# Side-chain swaps in a minibinder against a PIN domain-containing protein

The target was a PIN domain-containing protein from Cyanophyceae.

Target sequence: MKAIFADTFYWIALINSRDTWHLRAIEVSQELSNSPLIISDGIIDELFAYSSKRGDLMRLKVSELYKIFLKDPNIQIIFYTPEIRQKGIDLYEQRPDKGYSLVDCISMVIMKEIGISEVLTNDKHFAQEGFTILFPE

Starting minibinder: MTEAERILEEVKGNGRKLAALIIENIPEESKEKFEEILKDFNDTVAEIYSTYPNLTEDADDLISFYQMLMNRYVKRKEQ

Here is the predicted structure of the unmutated complex.
Amino acid sequence: MKAIFADTFYWIALINSRDTWHLRAIEVSQELSNSPLIISDGIIDELFAYSSKRGDLMRLKVSELYKIFLKDPNIQIIFYTPEIRQKGIDLYEQRPDKGYSLVDCISMVIMKEIGISEVLTNDKHFAQEGFTILFPE
Amino acid sequence: MTEAERILEEVKGNGRKLAALIIENIPEESKEKFEEILKDFNDTVAEIYSTYPNLTEDADDLISFYQMLMNRYVKRKEQ
Repeated sequence: MKAIFADTFYWIALINSRDTWHLRAIEVSQELSNSPLIISDGIIDELFAYSSKRGDLMRLKVSELYKIFLKDPNIQIIFYTPEIRQKGIDLYEQRPDKGYSLVDCISMVIMKEIGISEVLTNDKHFAQEGFTILFPE
Repeated sequence: MTEAERILEEVKGNGRKLAALIIENIPEESKEKFEEILKDFNDTVAEIYSTYPNLTEDADDLISFYQMLMNRYVKRKEQ
């Protein structure tokens, strides 16, 4: 099975039942139940930032997701190294007219280094860099 | 803490206990414990529905979340 990068968008869509993409994310999660997923430190931090002011239940769900990330053998966490972070910053600087976040830049670096091309996101920034987004509009 | 806040905290606590077993595919030696926790979860949810209707949306949200986890991690025997 080819691995797939799971962007913050995907996890938010799964846990927020009012997210426009919620039902689609549920379907995708069932189709991918045996697929290897890759996430990073940055994705985890974005999820906790997202939930922090959205009430006790959203905070609970993100905490439960983190426990899942640690235990699910199909989910691999890539931890930032100084090298990976610097490569992400280099990409950020090389695209001064794009609105890429540093987390997105580092995600793209990780995907290139691991050799994966598919990402669970609707963010066209990934498509602009030649990746296949799995939530197209 | 209001009584409504207390019961919601109980539902969340029961949910955390369920999740800990769900992500391990409910080990055989834990099946009786799982059913006991599930009963406690259902009982506290039922109290919300009957006594604290302003929290029914929160209860529904928690049920959906743990059902999603059940569907992903708890394997069923297939024919």

All structures and effects on binding described here are computational predictions, not measurements.

## The facing surfaces of binder helices 1 and 3

The first design combined L8H in helix 1 with Y66F in helix 3 and was predicted to bind much worse than the start. Binder L8 had made no steady contact, and Y66 had only grazed target L60 and E64. The variant could not be placed reliably on the target, and these sparse contacts did not explain why.

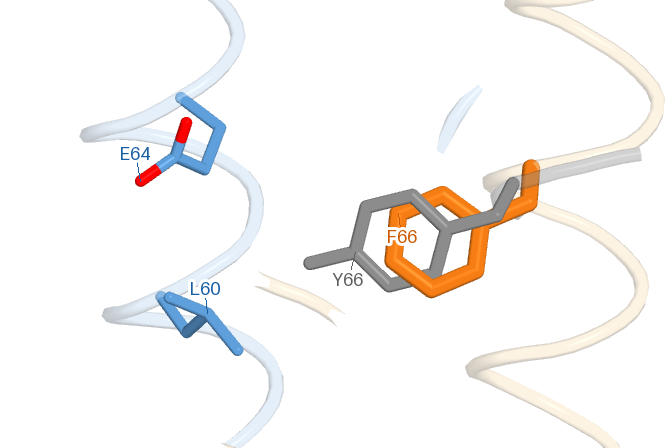
Y66F near target L60 and E64, with the old side chain gray, the new one orange and target residues blue. Dashes in these pictures mark polar contacts in a single prediction; only those that persist from model to model count as bonds in the text.

With F65Y and R72Q, both in helix 3, a far weaker binder was expected, again with an uncertain binding mode. Binder F65 had rested against target K61 and E64, while R72 had packed on target S33 and formed a salt bridge with target D72. An added hydroxyl may have been hard to bury, and neutral glutamine could not preserve the charge pair.

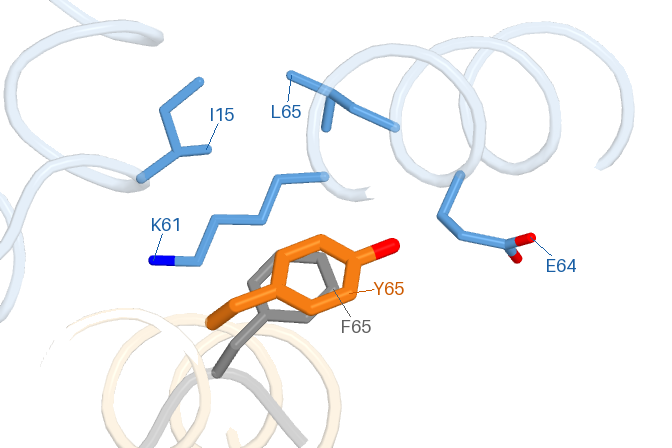
F65Y with target I15, K61, E64 and L65.

A19V and F65R were also predicted to bind much worse, and gave no dependable complex. Binder A19, in helix 1, had only brushed target E64. Arginine at 65 replaced a flat, nonpolar ring with a positive charge near target K61, a plausible mismatch, although the valine could also have contributed.

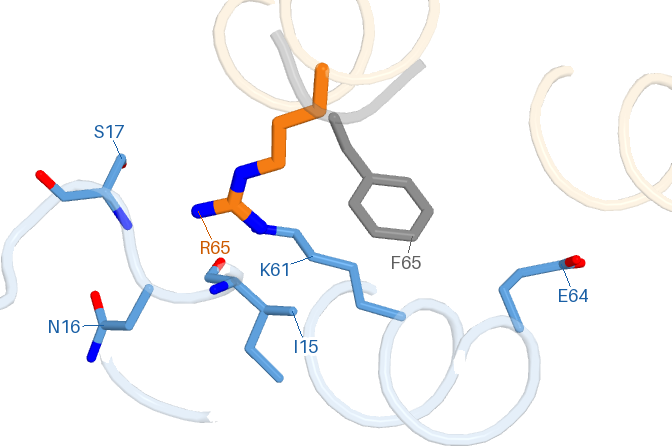
F65R, laid onto the earlier design's pose, with target I15, N16, S17, K61 and E64.

The helix 1 pair I23T and E24M was expected to make a weaker binder. Binder I23 had packed against target I68 and K71, whereas the smaller threonine reached only I68. Position 24 made no steady contact in either form, and binder D61 lost its packing on target L57. Reduced reach at 23 may have accounted for the decline.

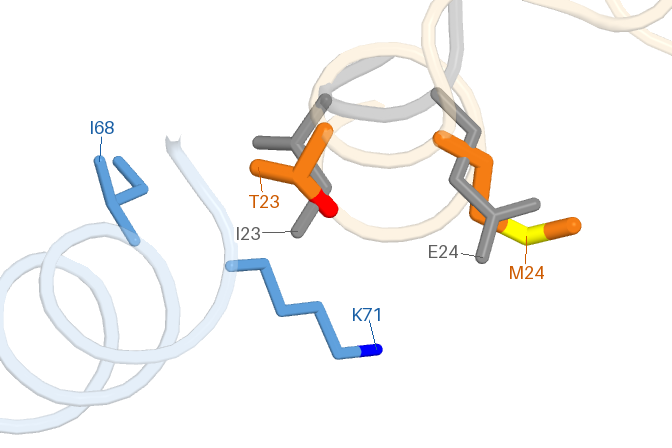
I23T and E24M with target I68 and K71.

Combining I23W with E57P gave a design predicted to bind far worse, whose position on the target was unresolved. Tryptophan may have been too bulky beside target I68 and K71. Proline removed the charge that binder E57 had paired with target R18, and might also have distorted helix 3.

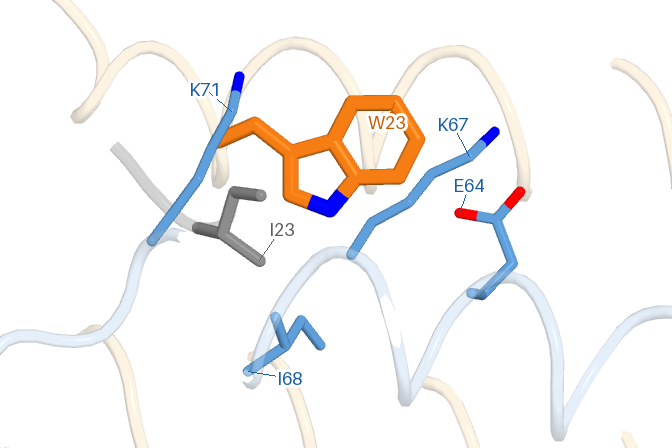
I23W with target E64, K67, I68 and K71.

A weaker binder was expected from E24Q with R72A, which likewise lacked a trustworthy pose. Since binder E24 had no steady partner, the likelier cause was the alanine, which could neither pair with target D72 nor offer arginine's long chain to target S33.

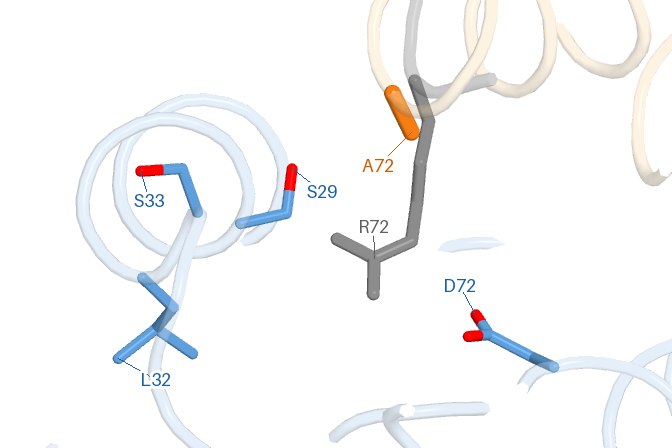
R72A with target S29, L32, S33 and D72.

## Contacts around target D56 and along the adjoining surface

L8H returned, now with P27V, and the design was predicted to bind much better. Unlike leucine, binder H8 hydrogen-bonded to target D56 and packed on target L57, suiting a spot where acidic and nonpolar groups sit together. Position 27 made no steady contact before or after, though removing proline may have steadied helix 1. The interface also shifted: binder I23 reached target K67, D61 hydrogen-bonded to target S17 and K75 met target S33, while binder D61 and L62 left target L57 and L69 left target I68.

Both swaps were carried forward in the incumbent, the best design so far. In hindsight, the first design may have suffered from Y66F or from lacking P27V.

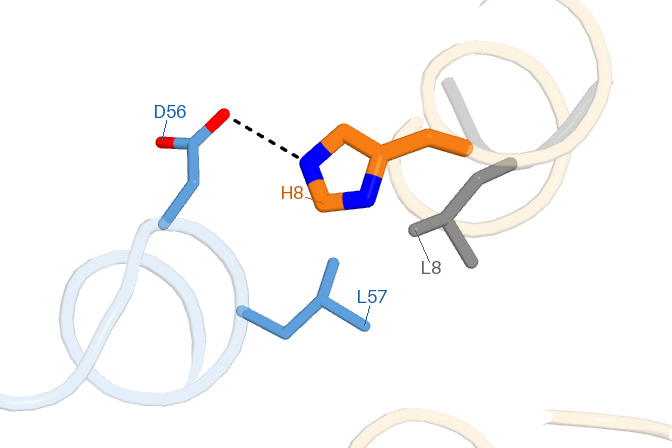
L8H with target D56 and L57.

Against this incumbent, D58L with M68A was expected to be a much weaker binder. Binder D58 had scarcely met target L57, and leucine found no steady partner. Binder M68 had covered target L14 and I26, but alanine retained only I26. New hydrogen bonds from binder S64 to target H22 and from binder R72 to the backbone of target L32 apparently did not offset the lost nonpolar packing.

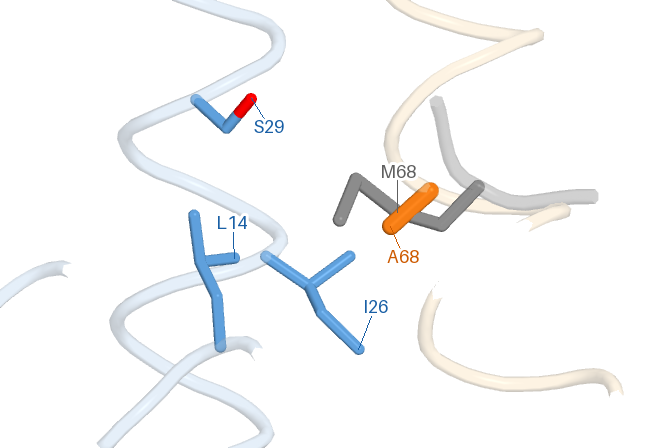
M68A with target L14, I26 and S29.

The reversion H8L, made alongside V11I, was predicted to bind far worse. Leucine gave up histidine's contacts with target D56 and L57, while neither residue at 11 engaged the target steadily. Binder S64 gained a hydrogen bond to target H22, but binder K75 and R76 lost contacts with target S33, and R76 its salt bridge to target D72. This supported a role for H8 without isolating it.

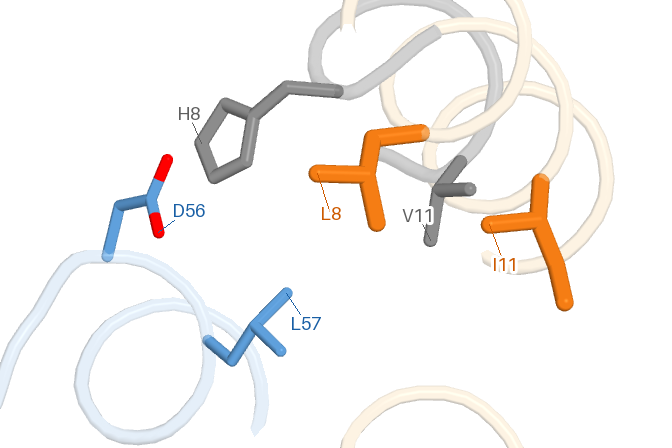
H8L and V11I with target D56 and L57.

K12V and I26Y, both in helix 1, yielded a design expected to be a far weaker binder. Binder K12 had laid its chain across target L57 and L60 and paired its charge with D56; valine kept only L60. Tyrosine extended isoleucine's contact with target D72 to K71 and P73, but binder Y73 left target I68 and Q79 lost its hydrogen bond to target N34. The missing lysine was a plausible cause.

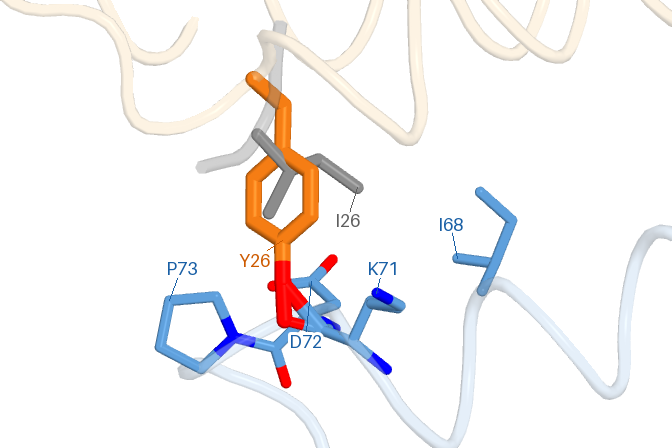
I26Y with target I68, K71, D72 and P73.

Much worse binding was predicted for H8F with F65T. Phenylalanine at 8 still packed on target D56 and L57 but could not form the hydrogen bond. Threonine at 65 kept target I15 and K61 and hydrogen-bonded to the latter, yet lost target L65. Each swap had thus removed something potentially useful: a polar ring or a broad nonpolar surface.

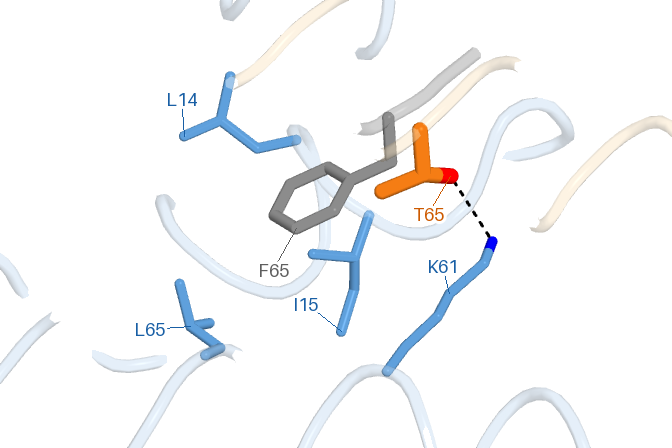
F65T with target L14, I15, K61 and L65.

## The target's loops and the helix bearing E64

The helix 3 swaps L62A and R76W were expected to make a much weaker binder. Position 62 shifted from target K61 to L57. Binder R76 had hydrogen-bonded to the backbone of target S33, packed on N34 and N74, and formed a salt bridge with D72. Tryptophan instead hydrogen-bonded to target N34 and packed on N34 and P73, while binder K75 left target S33. These polar loops seemed better served by arginine.

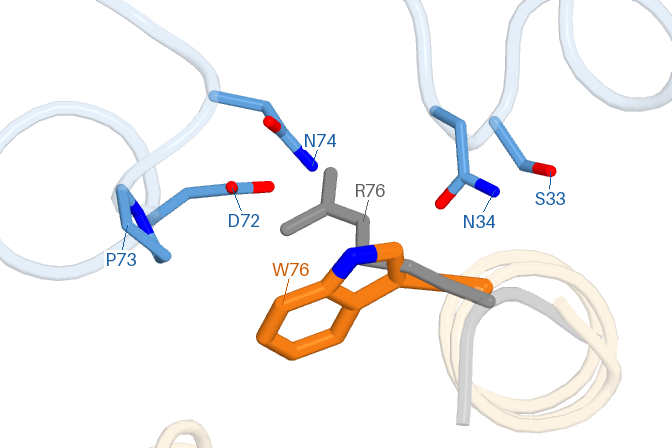
R76W with target S33, N34, D72, P73 and N74.

A design bearing A19H and L62D was predicted to bind far worse. Alanine had packed on target E64; histidine added a hydrogen bond to its backbone and reached target K67 and I68, while binder I23 lost K67. Aspartate turned leucine's packing on target K61 into a salt bridge. The gains did not explain the outcome, though crowding at 19 or the cost of burying a charge at 62 might have.

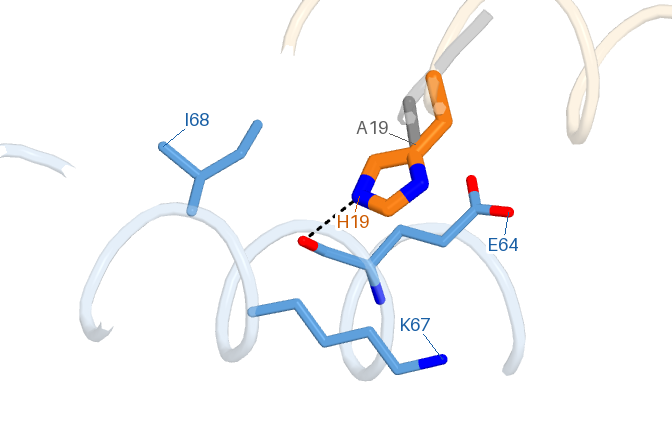
A19H with target E64, K67 and I68.

I23R with L62S was predicted to bind better and became the incumbent. Arginine preserved isoleucine's packing on target K67, I68 and K71 and added a salt bridge to target E64, despite the like charge of K67 nearby. Serine moved position 62 from target K61 to L57, and binder D61 gained packing on target S17. Unlike threonine or tryptophan, arginine offered flexible reach and a charge, which may have suited this mixed surface.

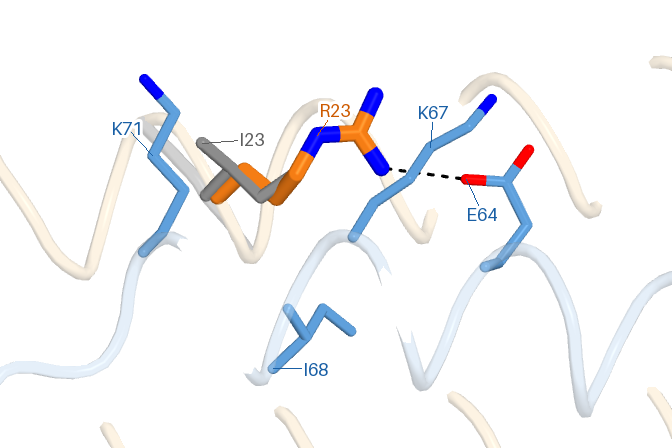
I23R with target E64, K67, I68 and K71.

## Around target L60 and S33

A far weaker binder was expected from K12R with L69R, and no credible pose emerged. Arginine kept the charge at 12, but its broader tip may have fitted target D56, L57 and L60 less well. Alternatively, position 69, where leucine had lightly touched target L65 and I68, may not have tolerated a charge.

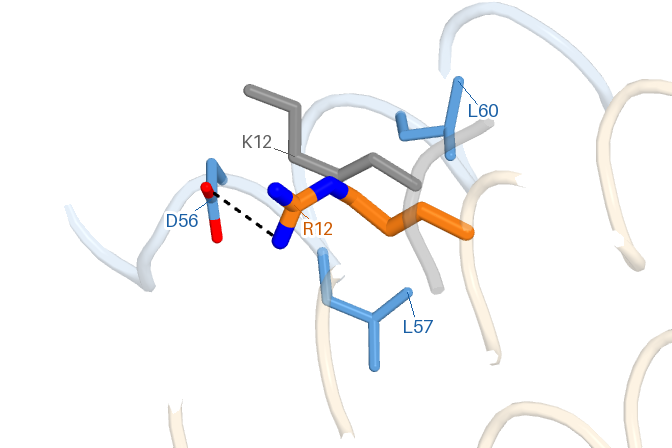
K12R with target D56, L57 and L60.

The conservative helix 1 swaps E9D and R16K were predicted to bind about as well as the incumbent and were not kept. Shortening residue 9 removed a close like-charge approach to target D56, and lysine packed on target L60 as arginine had. Binder K12, however, lost packing on target D56 and L60, and binder R72 lost a hydrogen bond to the backbone of target S29, so the effects may have cancelled.

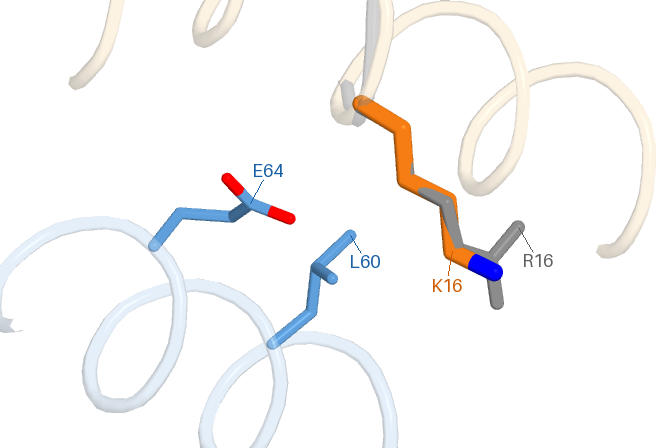
R16K with target L60 and E64.

With G15L and A59Q the design was expected to be a stronger binder, and both swaps were retained. Glycine had made no steady contact, whereas leucine grazed target L57 and L60; position 59 only brushed L57 in either form. Binder V11 lost packing on target L57, K12 lost packing on target D56, and D58 lost a salt bridge to target R18. The contacts did not explain the gain, but replacing flexible glycine may have stabilized helix 1.

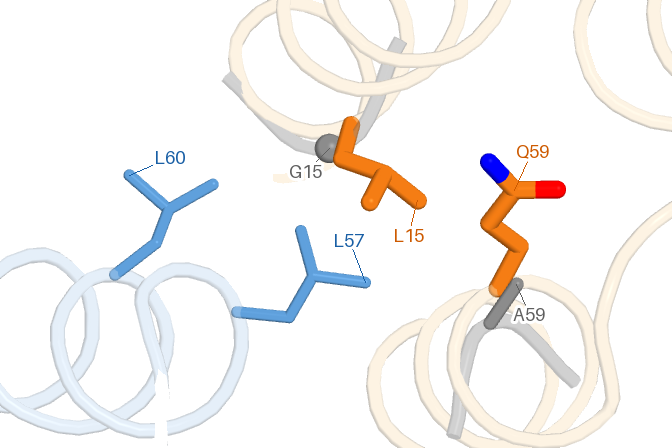
A59Q and G15L with target L57 and L60.

L69V with K75A left predicted binding essentially unchanged, and the incumbent stood. Leucine had skimmed target L65 and I68, and valine skimmed only I68. Alanine gave up most of lysine's packing on target Q30 and S33, while binder I26 shifted from target D72 to K71. Neither original side chain appeared essential.

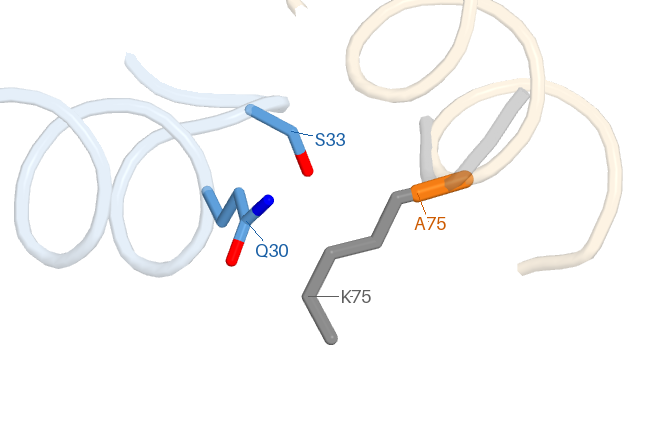
K75A with target Q30 and S33.

## What the target favors in a binder

The best design carried L8H, G15L, I23R, P27V, A59Q and L62S. It was predicted to bind much better than the start, with a confidently modelled interface.

Final sequence: MTEAERIHEEVKGNLRKLAALIRENIVEESKEKFEEILKDFNDTVAEIYSTYPNLTEDQDDSISFYQMLMNRYVKRKEQ

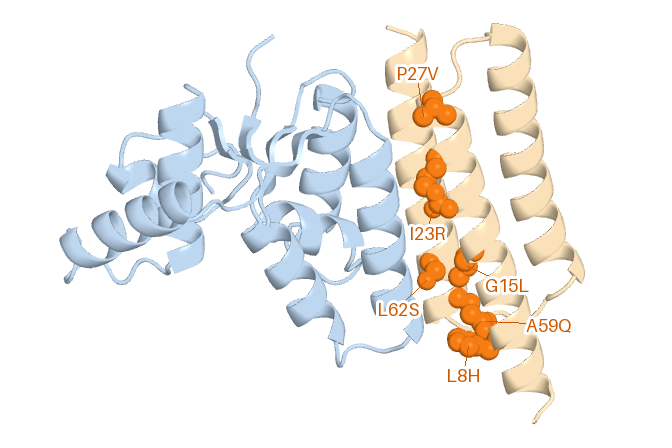
The whole final complex, with the target pale blue, the binder pale orange and side chains differing from the start as orange spheres.

Because swaps came in pairs, preferences at single positions remained inferences. In helix 1, the predictions favored side chains combining packing with polar recognition: histidine at 8 and lysine at 12 against target D56 and L57, and arginine at 23 spanning target E64 to K71. Small alanine at 19 and helix-compatible residues at 15 and 27 also appeared favorable.

In helix 3, they favored nonpolar F65 and M68 over target L14, I15 and I26, with R72 and R76 pairing with target D72 and hydrogen-bonding around target S29 and S33. The best design also retained hydrogen bonds from binder Y73 to target D72 and from D61 to target S17, and the salt bridge from E57 to target R18. Binder positions 9, 16, 69 and 75 tolerated the shorter side chains tried.

The predictions argued against polar replacements for F65, truncating M68, removing the positive charge at 12, 72 or 76, and placing bulky rings at 19, 23 or 26, even where a ring added contacts.